# Mutating a minibinder against a Sparus aurata CARD domain-containing protein

The target was a CARD domain-containing protein from Sparus aurata.

Target sequence: MFTNNRCYSNSSCIFVSLGTPTNIYLLLYSDEHFVDKHQSDLIKRVSNIQPILDELLRQNVIQQESYDKIKTLPTAGEKIRELISGPLKSSGVQGKDIFYEILIENEPRLIQDLKRMDAEVSKSWLHKSL

Starting binder: NDEDEEEELKKDERIIMEAMFLMRKAMKRIKKAKADGDKDKMIDIILEVLLSLRDMIHSIKNSKLKARLMKMALKFANEIKKVAN

In silico complex, binder last:
């Protein structure tokens, strides 16, 4: 556990740099959304973007202006990148949750693989730490 | 308003009670898996409970109660390390 002591007075003050947090600690403190964590894989591997964009518009997660702009981009990867960095970022956690559910419906094997990869990484860390 | 705030506090307190029960049950399962020599099962249980605790902590609205559950979860993680070694 990192401890960082700040001194407000001239009494004795020890500044100690502790070692790296354990992987157990990281599991409890992680608050990164699945969409953000796997942004690179989503950009590389999502191919069926049009139904995803249509449903995001239908559910008012993205505005018509954003939908139209994203549709003009030449590749699925560029569309996903703009979606995540633009309107989806603006919509916050609720919008990302809706996007995640739409991904499950349209790219179920991809989402399954990413979830399995997350679990395997976490298990590897725990095996090494325990 | 006061009634909504009191209801949200009660929801948060229920989450803490559920997390305490979850940790107690998980510790029994972890100790059994350790005693059985089944490290893979022990790791599966640990991952399941820690991710559940993370989600429960994130769902708590009251900042003091959230910090309380985090402290309990960190103590629980330390106990896991002792049992697993």
């Amino acid at each position: 556990m990192f401890t960082n002591n700040r001194c407000y007075s001239n009494s004795s003050c020890i500044f100690v740099s502790l070692g790296t947090p354990t992987n157990i600690y990281l599991l409890l403190y992680s608050d990164e959304h699945f969409v953000d964590k796997h942004q690179s894989d989503l950009i590389k591997r999502v191919s069926n973007i049009q139904p995803i964009l249509d449903e995001l518009l239908r559910q008012n997660v993205i505005q018509q202006e954003s939908y139209d702009k994203i549709k003009t981009l030449p590749t699925a990867g560029e569309k996903i990148r703009e979606l995540i960095s633009g309107p989806l970022k603006s919509s916050g956690v609720q919008g990302k949750d809706i996007f995640y559910e739409i991904l499950i419906e349209n790219e179920p094997r991809l989402i399954q693989d990413l979830k399995r990869m997350d679990a395997e990484v976490s298990k590897s860390w725990l095996h090494k730490s325990l | 308003n006061d009634e909504d705030e009191e209801e949200e506090l009660k929801k948060d307190e229920r989450i803490i009670m559920e997390a305490m029960f979850l940790m107690r049950k998980a510790m029994k399962r972890i100790k059994k898996a350790k005693a059985d020599g089944d490290k893979d099962k022990m790791i599966d249980i640990i991952l399941e409970v820690l991710l559940s605790l993370r989600d429960m902590i994130h769902s708590i609205k009251n900042s003091k109660l959230k910090a309380r559950l985090m402290k309990m979860a960190l103590k629980f993680a330390n106990e896991i390390k002792k049992v697993a070694n």

None of these binders was made or assayed; all structures and binding effects are computed predictions.

## The edges of the interface

Round 1 introduced Asp44Phe and Leu47Ile into binder helix 2, and predicted affinity was far lower than that of the parent, the starting design. Asp44 had formed a salt bridge with target Lys123, while Leu47 had lain against target Leu27, Ala119, Ser122, Lys123 and Leu126. Phenylalanine cannot pair charges, but without a reliable pose neither mutation could be singled out.

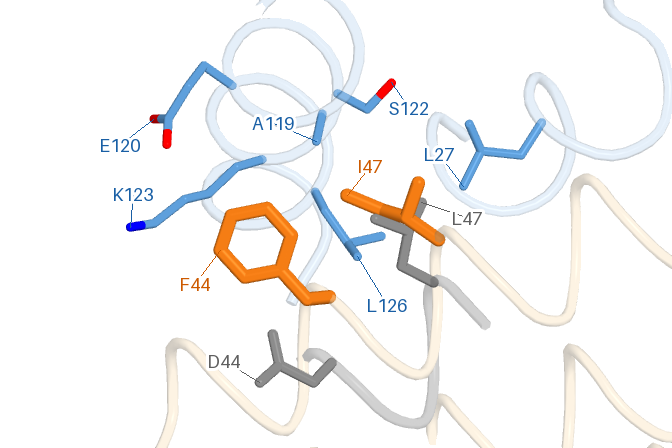
Asp44Phe and Leu47Ile near target Leu27, Lys123 and Leu126, with old side chains gray, new ones orange and target residues blue. Dashes in these pictures mark polar contacts in a single prediction; some don't hold up in repeat predictions, and the text doesn't count them.

With Asp40Trp (helix 2) and Ile80His (helix 3) in round 2, modelled binding went down sharply. Asp40 had hydrogen-bonded to target His127, and Ile80 had touched target Ile24. Bulk at a polar contact or polarity at a hydrophobic one may have been responsible; the variant's placement was uncertain.

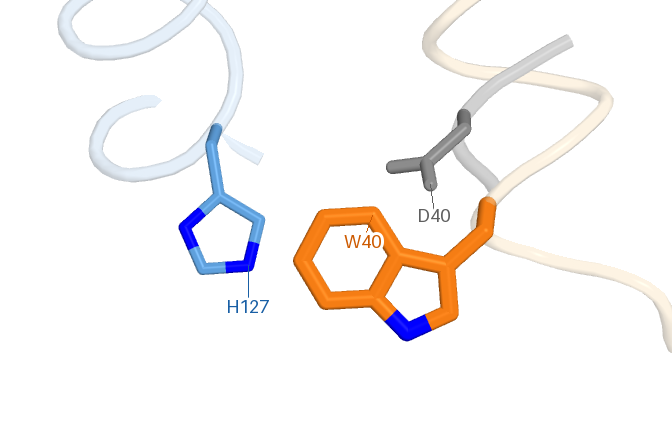
Asp40Trp beside target His127.

In round 3, Leu53Tyr and His58Met, both in helix 2, made poorer binding likely. Tyrosine only grazed target Leu28, as leucine had, and methionine lost the histidine's contact with target Asp31. A nonpolar side chain may suit that acidic loop poorly, although it was not tried alone.

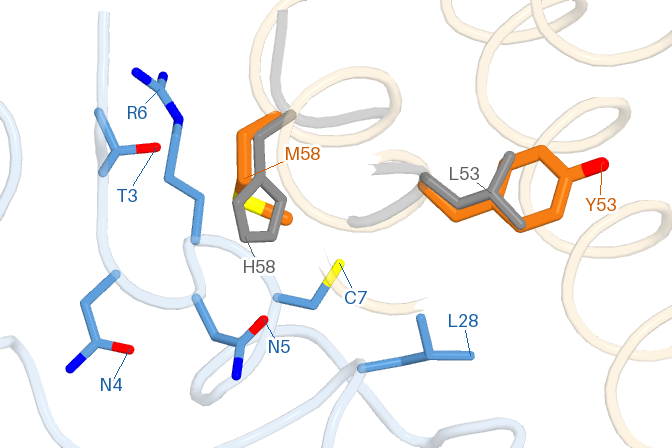
His58Met and Leu53Tyr with target Leu28 and Thr3 to Cys7, the old binder superimposed on the new pose.

Once Lys39Asn (helix 2) and Ala84Pro (helix 3) were made in round 4, the computed interaction was severely undermined. Lys39 had rested on target His127 and hydrogen-bonded to its backbone, while Ala84 had touched target Leu130. Neither replacement held a stable contact, plausibly because asparagine is short and proline distorts helices.

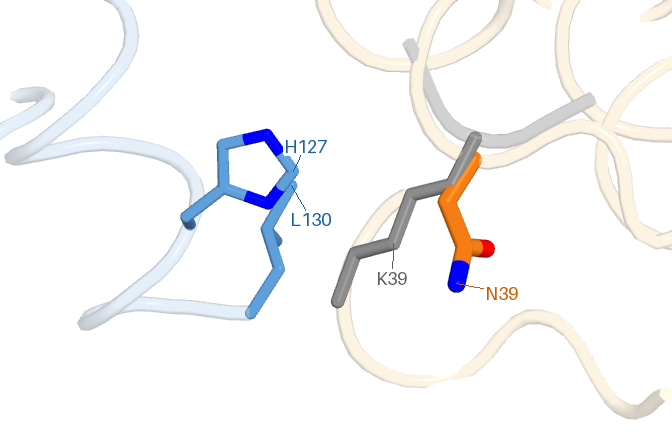
Lys39Asn near target His127 and Leu130.

## The hydrophobic patches and their neighbors

The Leu50Gly variant of round 5 had much lower predicted affinity than the parent. From helix 2, Leu50 had covered target Ile24, Leu27 and Leu28, whereas glycine merely brushed the two leucines. Removing the side chain probably left this hydrophobic patch unfilled and may have loosened the helix.

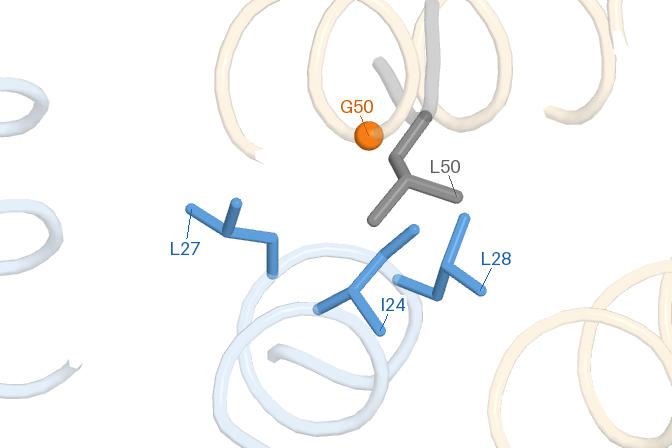
Leu50Gly facing target Ile24, Leu27 and Leu28.

Expected binding fell steeply with Asp40Tyr and Ile43Asn in round 6. Ile43, in helix 2, had nestled among target Lys123, Leu126, His127 and Leu130, a largely nonpolar setting for an amide. The acid that bonded to target His127 was also removed, and no dependable pose emerged.

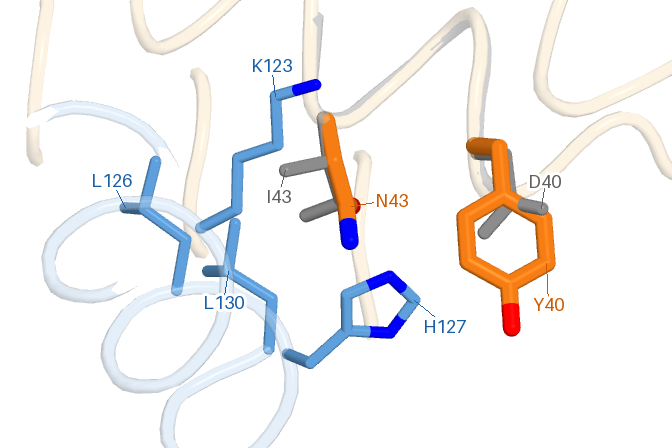
Asp40Tyr and Ile43Asn, overlaid on the parent's pose, near target Lys123, Leu126, His127 and Leu130.

With Ala77His in helix 3, round 7 pointed to poorer predicted binding. Histidine touched target Ile24 as alanine had, but the binder shifted. Binder His58 gained a hydrogen bond to the target Leu28 backbone, while binder Lys39 and Asp40 lost theirs to target His127. The ring was probably too large for this position.

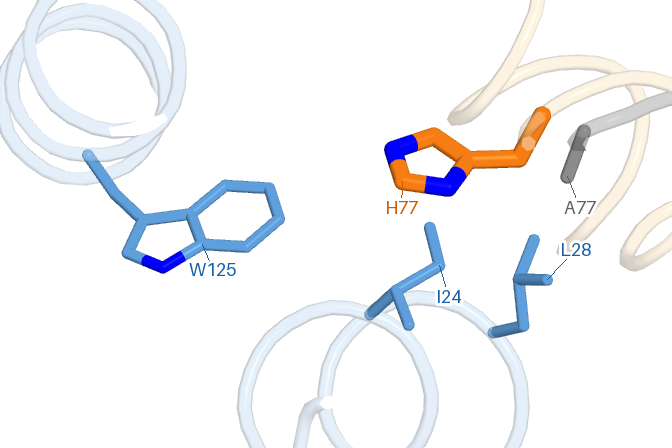
Ala77His with target Ile24, Leu28 and Trp125.

Round 8 combined Asp40Gln with Ile43Asn, and the modelled interaction was greatly weakened. Again the binder could not be placed reliably. Glutamine can still form hydrogen bonds, so suspicion fell on the asparagine shared with round 6, though both variants also lacked Asp40.

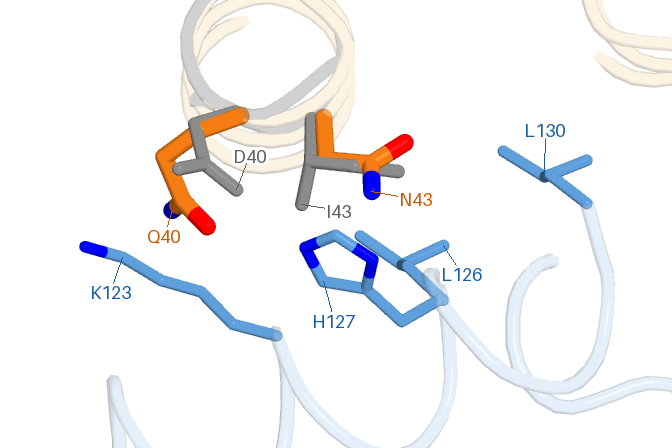
Asp40Gln and Ile43Asn, superimposed on the parent's pose, beside target Lys123, Leu126, His127 and Leu130.

In round 9, Leu50Pro and Leu74Gln gave a predicted affinity far below the parent's. Leu74, in helix 3, had leaned on target Tyr25 and Tyr29. No trustworthy pose was obtained, but proline could both disrupt helix 2 and uncover the patch beneath Leu50.

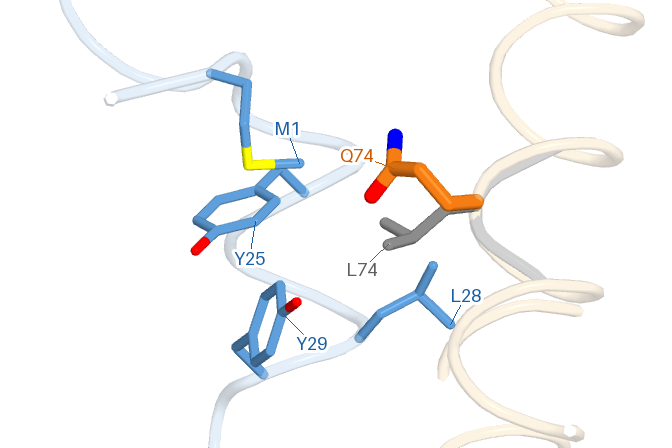
Leu74Gln, overlaid on the parent's pose, near target Tyr25, Leu28 and Tyr29.

Computed binding dropped markedly with Ile43Ala and Leu53Ile in round 10. Ile53 made fuller contact with target Leu28, but Ala43 scarcely reached target Lys123, Leu126 and His127, and binder Lys39 let go of target His127. The loss of bulk at position 43 was the likelier cause, though it was not isolated.

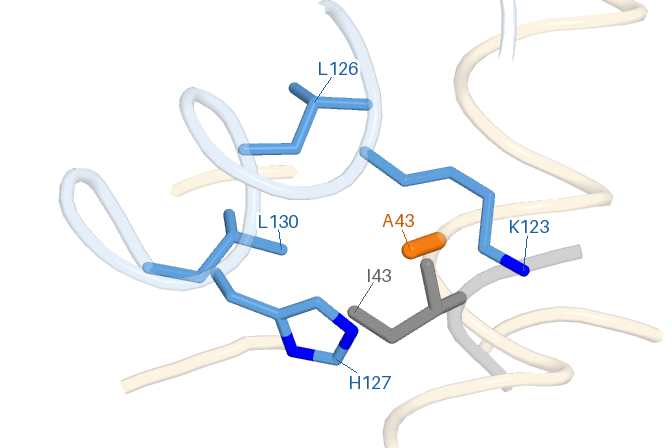
Ile43Ala among target Lys123, Leu126, His127 and Leu130.

Round 11 paired Leu50Ile with Arg54Val in helix 2, and binding was expected to be much poorer. Ile50 retained all of leucine's partners, while Val54 kept the arginine's contact with target Leu28 but not with Ser30. Both replacements branch close to the backbone, which may have strained the helix or its packing.

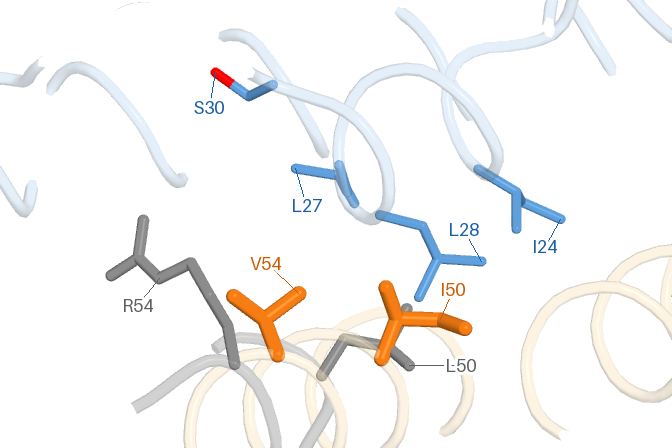
Leu50Ile and Arg54Val with target Ile24, Leu27, Leu28 and Ser30.

Once Leu50Trp was made in round 12, the predicted interaction was badly undermined. Tryptophan still met target Ile24, Leu27 and Leu28, but binder Leu47 lost target Leu27 and Leu126, and binder Arg54 lost target Ser30. The large ring seemingly displaced its neighbors, suggesting that size mattered here as well as hydrophobicity.

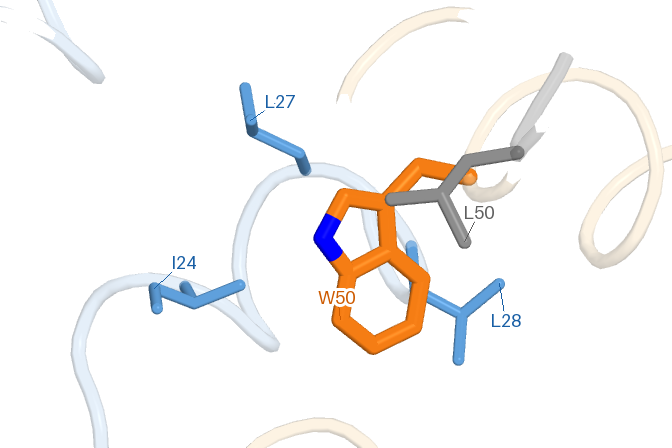
Leu50Trp against target Ile24, Leu27 and Leu28.

## The flanks of the core

In round 13, the Leu74Lys variant's modelled affinity was about the same as the parent's, and the parent was retained. Lysine kept contact with target Tyr25, presumably through its aliphatic stem, but left Tyr29. New hydrogen bonds from binder Arg54 and Lys81 to the backbone of target Ser30 and Thr22, respectively, may have offset losses elsewhere.

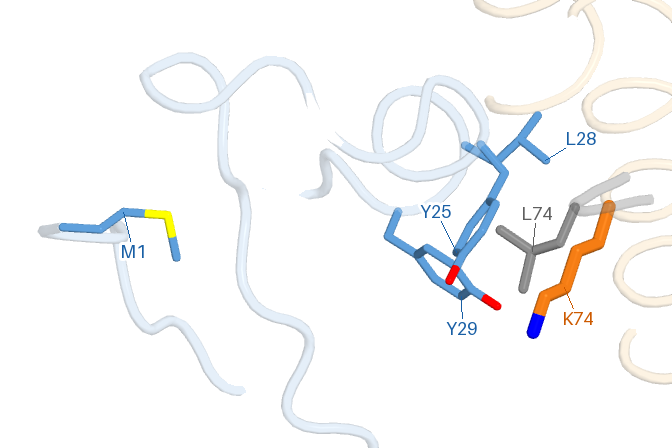
Leu74Lys near target Tyr25, Leu28 and Tyr29.

Predicted binding stayed roughly level with Leu47Ala and Leu74Arg in round 14, and neither was carried forward. Ala47 gave up most of leucine's packing, while Arg74 hydrogen-bonded to target Tyr29. That bond, binder Leu51 touching target Ala119, and a salt bridge between binder Asp55 and target Lys115 may have compensated.

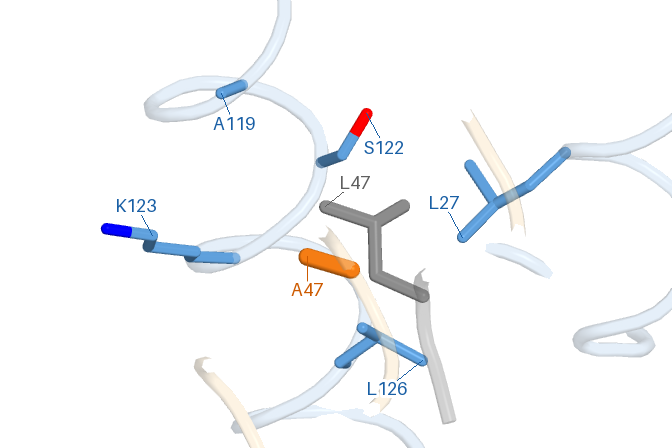
Leu47Ala facing target Leu27, Ala119, Ser122, Lys123 and Leu126.

With Arg54Leu in round 15, binding was predicted to be poorer. Leucine kept target Leu28 but exchanged Ser30 for Tyr25. The pose shifted, and binder Asp40 and Leu47 lost contacts. Arginine's long stem and polar tip may better suit this boundary between the target's helix and loop.

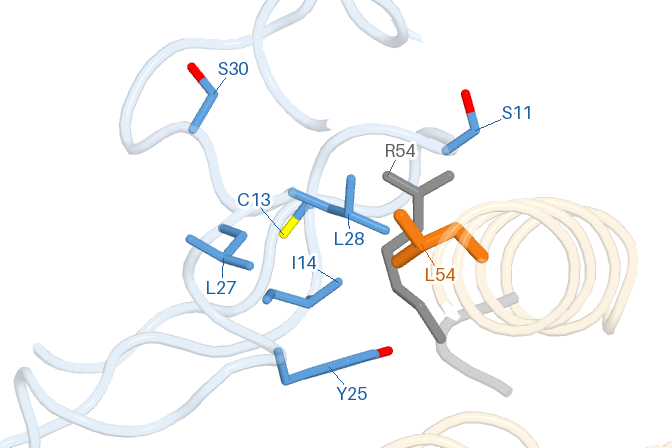
Arg54Leu with target Tyr25, Leu27, Leu28 and Ser30.

Once Leu47Tyr was made in round 16, the computed interaction was strengthened, and this variant became the parent. Tyrosine kept target Leu27, Ala119, Ser122 and Lys123 but no longer touched Leu126. The contacts alone did not explain the gain; a broad ring with a polar tip may fit this mixed surface better.

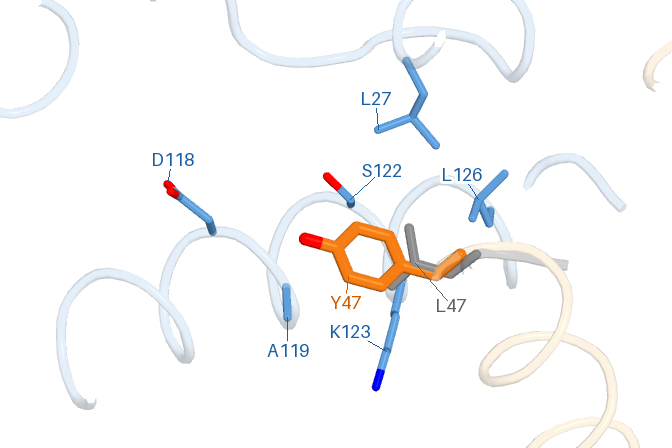
Leu47Tyr among target Leu27, Asp118, Ala119, Ser122, Lys123 and Leu126.

Round 17 added His58Arg and Leu74Lys to the Tyr47 parent, and predicted affinity was higher, so both were kept. Where histidine had touched target Asp31, arginine hydrogen-bonded to the backbone of target Ser30 and Glu32, and Lys74 lay against target Tyr25. Binder Met70 gained a backbone hydrogen bond to target Tyr29, while binder Ala77 and Ile80 left target Ile24. Because Leu74Lys alone had changed little on the earlier parent, Arg58 was the likelier contributor, but it was never tried separately.

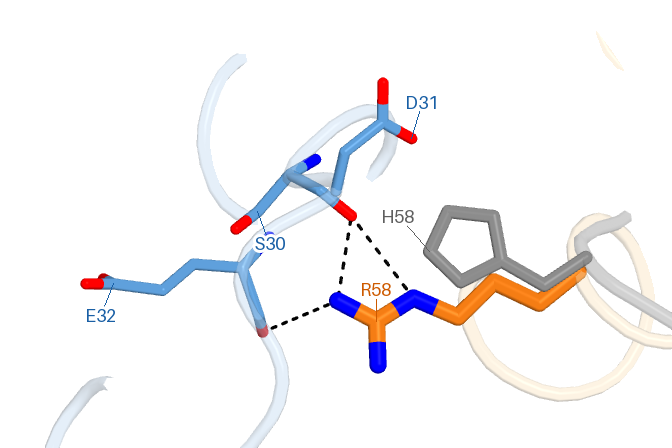
His58Arg beside target Ser30, Asp31 and Glu32.

## What the target wants from a binder

The best design carried Leu47Tyr, His58Arg and Leu74Lys. Its interface was modelled with confidence, and it was predicted to bind far better than the starting design.

Final binder: NDEDEEEELKKDERIIMEAMFLMRKAMKRIKKAKADGDKDKMIDIIYEVLLSLRDMIRSIKNSKLKARLMKMAKKFANEIKKVAN

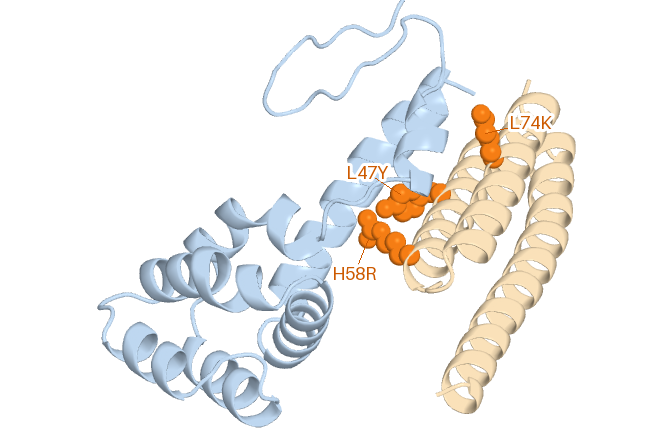
The final complex, with the target pale blue, the binder pale orange and side chains differing from the start shown as orange spheres.

The predictions favored a closely fitted hydrophobic core on binder helix 2. Position 50 was best served by leucine over target Ile24, Leu27 and Leu28, and position 47 by tyrosine between the target's helices. Isoleucine appeared to suit position 43 against target Leu126 and Leu130, although it was only changed in pairs.

Around that core, the favored design had long or charged binder side chains: Lys39 at target His127, Asp44 paired with target Lys123, Arg54 over target Leu28, and Arg58 reaching the backbone of the target's acidic loop. On helix 3, position 74 accepted leucine or lysine beside target Tyr25, while position 77 preferred small alanine to histidine.

The clearest changes to avoid were a much smaller or larger side chain at position 50, histidine at 77 and leucine at 54. Helical prolines, a small or polar residue at 43, and replacements of Lys39, Asp40 or Asp44 were also disfavored in the predictions, but only in combination with other mutations.